Interviewer: The target is the chemotaxis protein CheW: MDSESNMQSTNNLLDGVITDEDDEKYVGPSIRCVMFNLDSEVYGINVKKIREVLRVGAIRKVEGSAPSVLGVINVRGVIVTVVDTRLTYGLPTKPVDDLSRIIIVELDTDNIVGMMVDCVMEVKDIPESQFEPMSATKEGASRYLQGIAHYNGDVIVLIDVDSMFSGQT

The starting nanobody, numbered sequentially along its chain, is: EVQLVESGGGLVQAGGSLRLSCAASGSNVTFTVQRWYRQAPGKQRELVASIYLNGSTDYVDSVKGRFTISRDNAENTLYLQMNSLKPEDTAVYYCWDLEVGPSGDEYWGQGTQVTVSS

This is the structural model for those sequences.
């Protein structure tokens, strides 16, 4: 057996387990996340940071903005800056298609920003026990990560949107 | 298939309260925005309240301070608490949910009648 330590059943059969079989002992926190793609990579954002998810409509370009800024949109009277999330993670741009979405995030500063992404997949409750902490990392792109989780055979990168939009990329 | 079923409507005197519920049934449903709309006789359907993924809310001015939208994600149920009701609130109330995911489908309930008598 691997290391002779029996892995608990590792099939990740979707139960996303906050250990229902022993509630008093296993009431651990979960993070409810919106999961999205950039290419084949899966990312997650805590729903507490997300206002809504929009289809991509017309984006009004703003001359002189940073390269990652696609422009602005009007969301029911509020002007929201939209960024190309691919560029934040070092990916080349991609043409908008029918799966493209804008995730409207609300930051700790009360600012609202739109993140254009390739596809929004679903919302899941992910037990914090499934995350590998990033405690030693506080610089560069790593500051955007709260952790990495293994869920249903996927690796999910949990993003800290407040860090992402704090001015360093 | 997703179905939304409203309940809790009825006849109430002005100044009274009602709590509307909207239960979602069906597999695989997660909503990004949920709303209540209403349609009074002879008028167009109007937005009443919205609740977003992060729990923030918006209300039309005419109900602000009197109505409260909320939800219970474990029960897949959306609520509208309506206090200090006025005859002008008389309408059919509809829940509206927008699905998360690639399809991005929107769903409507069948409506529940609210009648506020003077």
């Amino acid at each position: 057996m691997d290391s002779e330590s029996n892995m608990q059943s590792t099939n990740n059969l979707l139960d996303g387990v906050i250990t229902d079989e022993d509630d008093e002992k296993y009431v651990g926190p979960s993070i409810r996340c919106v999961m999205f793609n950039l290419d084949s990579e899966v990312y997650g954002i805590n729903v507490k940071k997300i206002r809504e998810v929009l289809r991509v409509g017309a984006i009004r370009k703003v001359e002189g903005s940073a390269p990652s800024v696609l422009g602005v949109i009007n969301v029911r009277g509020v002007i929201v800056t939209v960024v190309d999330t691919r560029l934040t993670y070092g990916l080349p741009t991609k043409p908008v298609d029918d799966l493209s979405r804008i995730i409207i995030v609300e930051l700790d500063t009360d600012n609202i920003v739109g993140m254009m992404v390739d596809c929004v997949m679903e919302v899941k409750d992910i037990p914090e026990s499934q995350f590998e902490p990033m405690s030693a990392t506080k610089e560069g792109a790593s500051r955007y990560l709260q952790g990495i989780a293994h869920y249903n055979g996927d690796v999910i990168v949990l993003i800290d949107v407040d860090s992402m939009f704090s001015g360093q990329t | 298939e997703v179905q939304l079923v409203e309940s809790g409507g009825g006849l109430v005197q002005a100044g009274g309260s009602l709590r509307l519920s909207c239960a979602a049934s069906g597999s695989n449903v997660t909503f990004t925005v949920q709303r209540w709309y209403r349609q009074a006789p002879g008028k167009q359907r109007e937005l009443v309240a919205s609740i977003y993924l992060n729990g923030s809310t918006d209300y039309v001015d005419s109900v602000k301070g009197r109505f409260t939208i909320s939800r219970d994600n474990a029960e897949n149920t959306l609520y509208l608490q309506m206090n200090s009701l006025k005859p002008e609130d008389t309408a059919v109330y509809y829940c509206w949910d927008l699905e998360v995911g690639p399809s991005g489908d929107e769903y409507w309930g069948q409506g529940t009648q609210v009648t506020v008598s003077s």

Designer: Every structure and outcome here is a computed prediction, with no measurement behind it.

Interviewer: Will V100W let the binder engage the target more strongly?

Designer: No, far less strongly, by prediction. The binder's V100, in CDR3, rests against E122 and V123 on a target strand. With tryptophan there is no reliable docking arrangement, which suggests the large indole does not fit. The starting design remains the baseline.

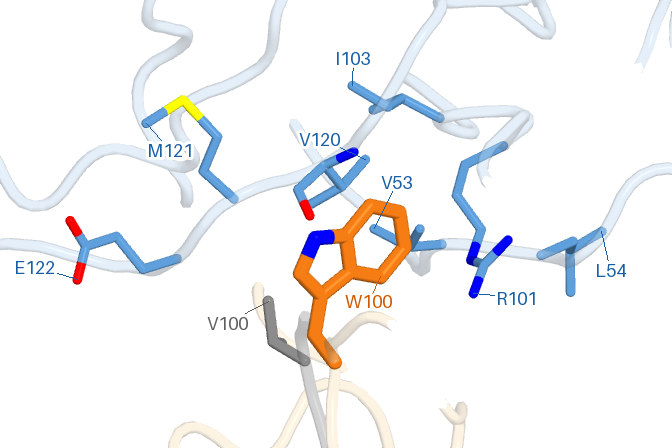
V100W overlaid on the baseline pose near target V120, M121 and E122, with the old side chain gray, the new one orange and target residues blue. In every panel, a dashed line is a polar contact in that particular model; the description keeps to bonds found in a majority of the models.

Interviewer: What is the expected binding outcome of V100Y?

Designer: Probably much diminished binding. Tyrosine also leaves the binder without a dependable placement. A ring is likely too bulky for the space valine fills beside target E122 and V123.

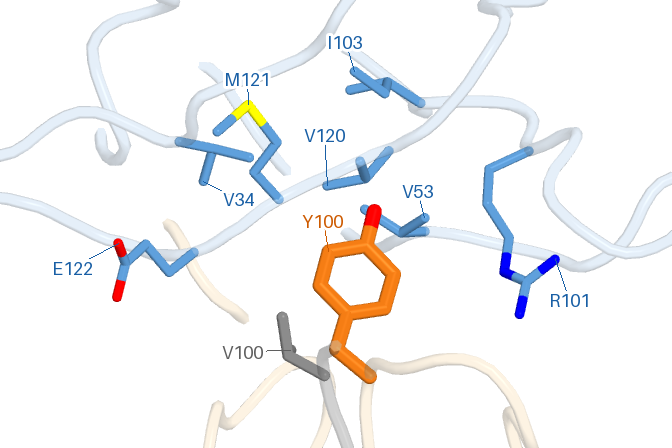
V100Y near target V120, M121 and E122.

Interviewer: So if I introduce Y52V, does binding go down?

Designer: Yes, it is predicted to drop. The binder's Y52, in CDR2, lies against target R51, E52 and R76 and hydrogen-bonds to R76. The valine variant has no convincing pose. An aromatic face suits long, flat-tipped arginine side chains, and valine probably covers too little of them.

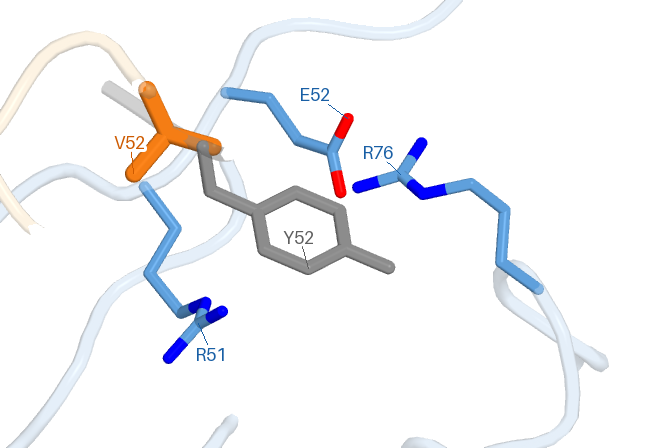
Y52V with target R51, E52 and R76.

Interviewer: How would binding shift if the binder took on V33P?

Designer: It would probably strengthen, and this becomes the baseline. In CDR1, V33 touches target E52, whereas proline makes no lasting contact. The binder's R35 now forms a salt bridge with E52, while its Y52 hydrogen-bonds to target R51 and its L53 leans on that arginine. Binder T30 loses contact with target V123, and binder T32 loses its hydrogen bond to the target's V53 backbone. Proline restricts the backbone, so I infer that it helps by positioning its neighbours.

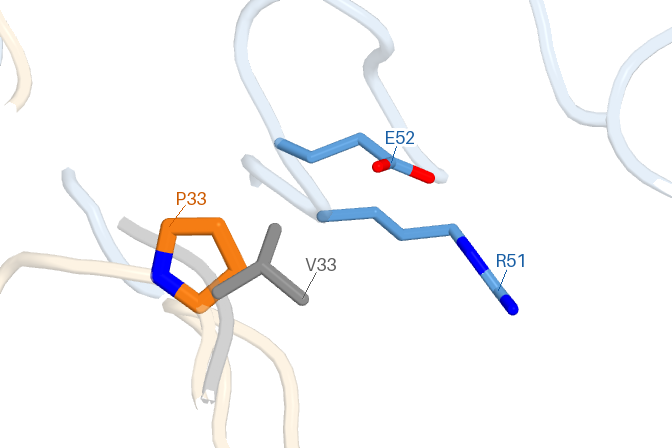
V33P near target R51 and E52, with the earlier binder overlaid on the new pose.

Interviewer: Is binding gained or reduced with Y52F?

Designer: Neither; it's predicted to be about the same, so the baseline keeps tyrosine. Phenylalanine still lies against target R51, E52 and R76, but cannot hydrogen-bond to the arginines. The salt bridge from binder D58 to R51 also goes. The ring seems to matter more than its hydroxyl.

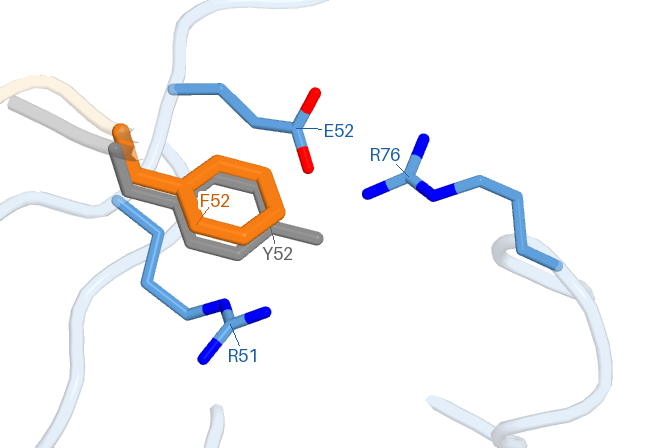
Y52F beside target R51, E52 and R76.

Interviewer: Can you tell me how binding shifts, if at all, with Y52W?

Designer: It shifts sharply downward in the prediction. Tyrosine's fit against target R51 and E52 and its hydrogen bonds to R51 and R76 give way to an uncertain placement. Being aromatic is apparently not enough, and the wider indole may be the wrong shape.

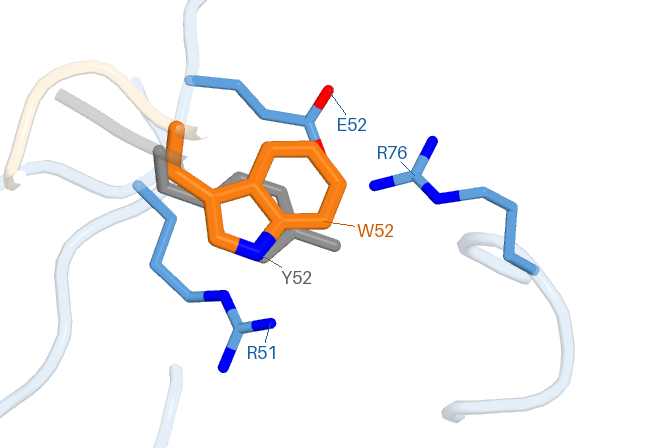
Y52W among target R51, E52 and R76.

Interviewer: Will R35T let the binder engage more strongly?

Designer: No, it is expected to bind less strongly. In CDR1, R35 pairs with target E52 but also sits near the like-charged R76. Threonine removes both interactions and has no consistent partner. The binder repositions: its F31 meets target V53 and V120, its Q34 hydrogen-bonds to the target's R51 backbone, and its N54 leaves R51. The salt bridge appears to be worth the nearby repulsion.

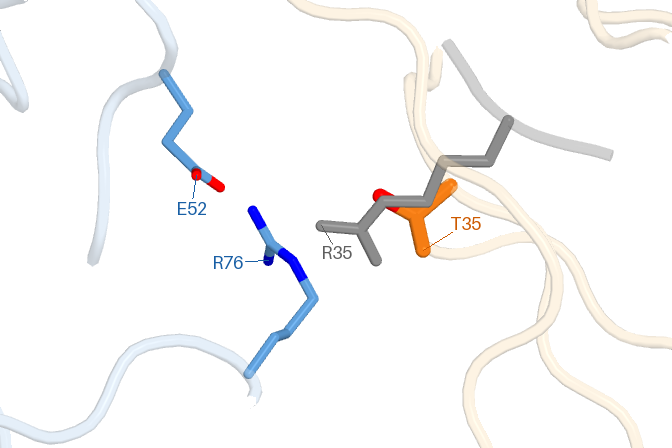
R35T with target E52 and R76.

Interviewer: What outcome do you expect from G101S?

Designer: Probably improved binding, and it joins V33P in the baseline. The binder's G101, in CDR3, only grazes target R101, V120 and M121, and serine just brushes the last two. The contacts don't explain the gain. Serine is less flexible than glycine and might steady the loop.

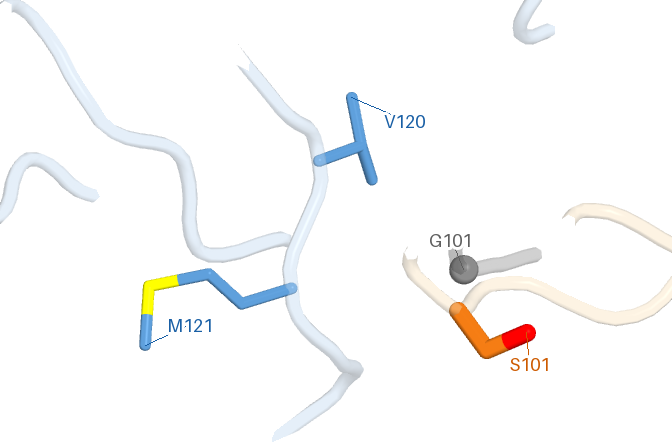
G101S near target V120 and M121.

Interviewer: If I introduce P102R, does binding go down?

Designer: Yes, predicted binding drops steeply. The binder's P102, also in CDR3, sits against target C119 and M121 and makes a backbone hydrogen bond to target R101. With arginine, no trustworthy pose emerges. It may lose a compact nonpolar fit, loosen the loop, or bring positive charge too near R101.

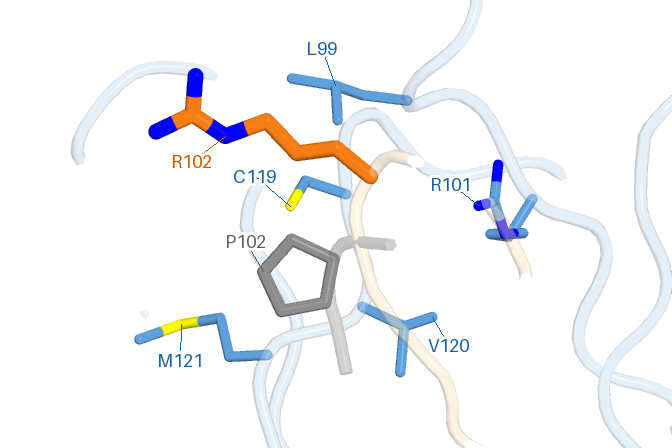
P102R overlaid on the baseline pose near target R101, C119 and M121.

Interviewer: How would binding shift with N54Q?

Designer: It would probably not shift, so asparagine stays. In CDR2, N54 touches target K48, I50 and R51, pairs backbone to backbone with I50, and hydrogen-bonds to E106. Glutamine keeps all of this, so the site seems to accept a slightly longer amide.

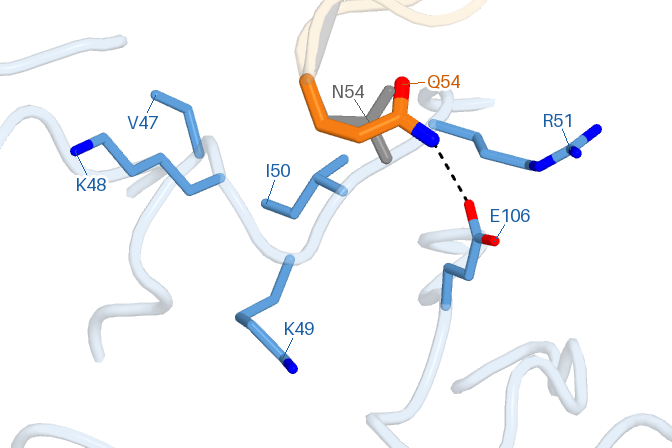
N54Q with target K48, I50, R51 and E106.

Interviewer: Is binding gained or reduced with Y52S?

Designer: Greatly reduced, according to the prediction, and the binder has no well-defined placement. Serine has a hydroxyl, but probably cannot reach target R51 and R76 as tyrosine does or cover E52. That fits with the ring being the important part.

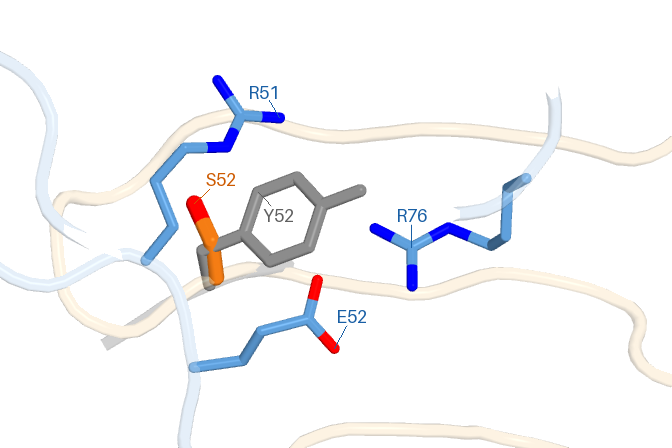
Y52S near target R51, E52 and R76.

Interviewer: Could you tell me how binding shifts, if at all, with S56R?

Designer: The computed binding shifts downward. The binder's S56, in CDR2, makes only glancing contact with target R51 and E106. Arginine lies against E106 and forms salt bridges with it and target D110, but also approaches the positive R51. That repulsion, plus the cost of immobilizing a long side chain, may outweigh the new pairings.

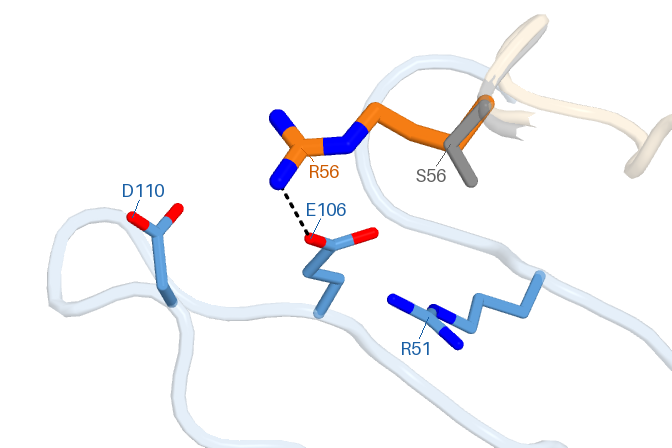
S56R with target R51, E106 and D110.

Interviewer: Will V100T give stronger engagement?

Designer: No, the prediction is far weaker binding, with no reliable pose. Threonine is close to valine in size but replaces a methyl with a hydroxyl where the binder meets target E122 and V123. Bulk therefore cannot explain every loss here. The position seems to need a side chain both compact and nonpolar.

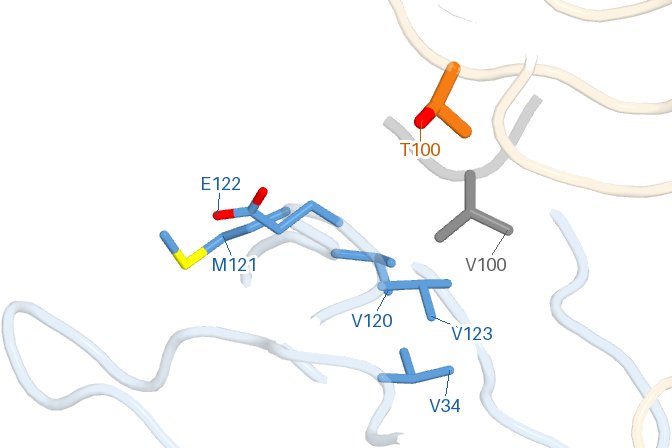
V100T overlaid on the baseline pose near target V120, E122 and V123.

Interviewer: What is the expected outcome of S103P?

Designer: Probably much diminished binding. Proline keeps the backbone hydrogen bonds that this CDR3 serine makes to target R55 and R101. However, binder V100 comes away from target E122 and V123, and binder P102 loses its backbone bond to R101. Consecutive prolines may force the loop into a less suitable shape.

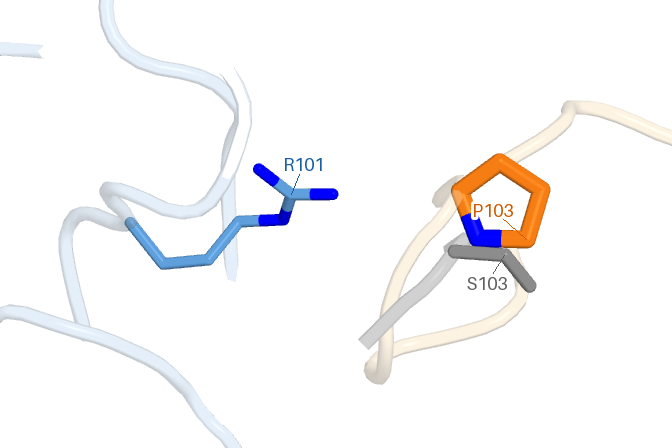
S103P beside target R101.

Interviewer: And if I introduce N54W, does binding go down?

Designer: Yes, it drops heavily in the model, and the binder's placement becomes uncertain. Asparagine fits among target K48, I50 and R51, bonding to E106 and the I50 backbone. Since glutamine is tolerated, tryptophan probably brings too much bulk, and it lacks their amide.

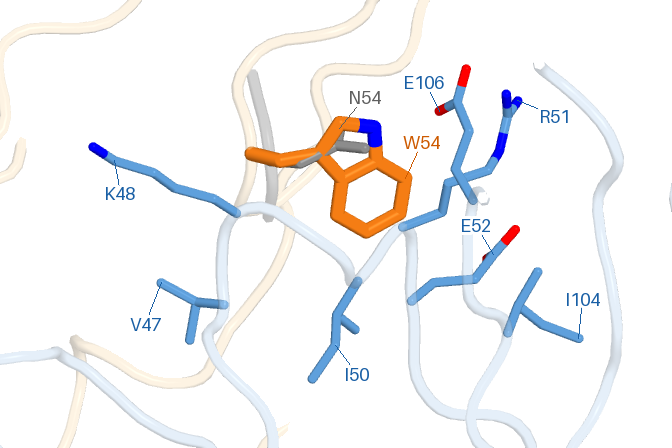
N54W overlaid on the baseline pose near target K48, I50, R51 and E106.

Interviewer: How would binding shift if the binder took on L53Y?

Designer: It would probably strengthen, and the mutation enters the baseline. In CDR2, L53 touches target I50 and R51 and pairs with the R51 backbone. Tyrosine retains that pairing and the I50 contact, and trades packing on R51 for target V47, E52 and V123. Binder V100 also gains target V120, while binder N54 loses R51. The longer side chain appears to fill a largely nonpolar patch that leucine only partly reaches.

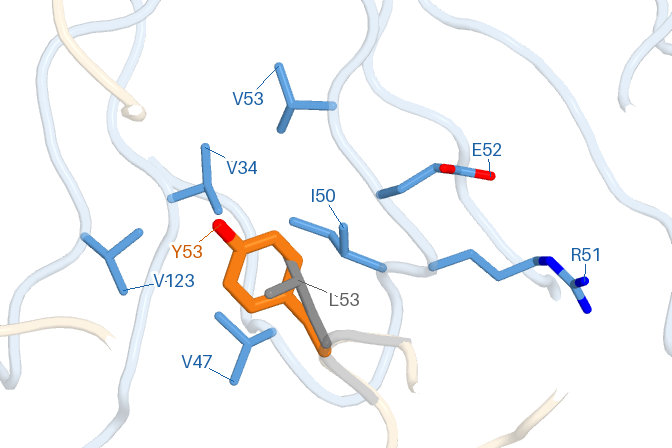
L53Y with target V47, I50, R51, E52 and V123.

Interviewer: On this baseline, is binding gained or reduced with Y52W?

Designer: Much reduced, as predicted. This time tryptophan does settle against target R51, E52 and R76, but without tyrosine's hydrogen bonds, and the binder's Y53 loses target V47 and V123. Phenylalanine tolerates losing those bonds, so the likelier problem is the indole displacing its neighbour.

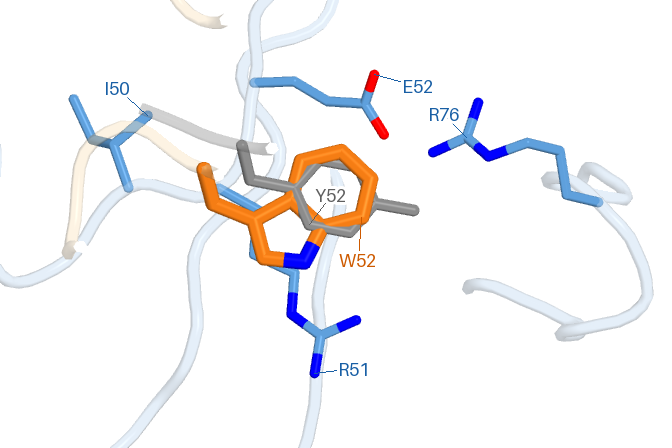
Y52W with target I50, R51, E52 and R76.

Interviewer: Which design is best overall?

Designer: V33P/G101S/L53Y, which has a confidently modelled interface and is predicted to bind far better than the start: EVQLVESGGGLVQAGGSLRLSCAASGSNVTFTPQRWYRQAPGKQRELVASIYYNGSTDYVDSVKGRFTISRDNAENTLYLQMNSLKPEDTAVYYCWDLEVSPSGDEYWGQGTQVTVSS

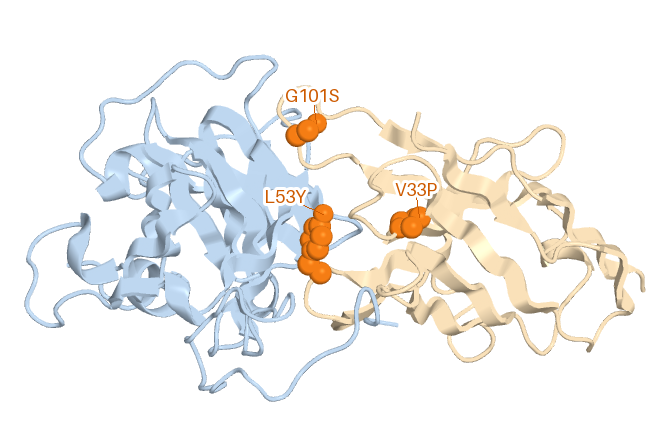
The final complex, with the target pale blue, the binder pale orange and the changed side chains as orange spheres.

Interviewer: What does this target want from a binder?

Designer: The predictions favor a CDR2 that pairs its backbone with target I50 and R51. They favor tyrosine or phenylalanine at binder position 52 against R51, E52 and R76, tyrosine at 53 reaching V47, I50 and V123, and an amide at 54 for E106. Binder R35 pairs with target E52, and binder D58 with target R51, though the latter pairing seems dispensable.

In CDR3, they favor compact, nonpolar V100 against target V120, E122 and V123, and P102 against C119 and M121. Binder L98 and G104 meet target R55, and framework L47 meets R76, though none of these is varied here. Proline at 33 and serine at 101 seem to help indirectly.

The predictions argue against small side chains or tryptophan at binder position 52, tryptophan at 54, rings or threonine at 100, threonine at 35, arginine at 56 or 102, and proline at 103.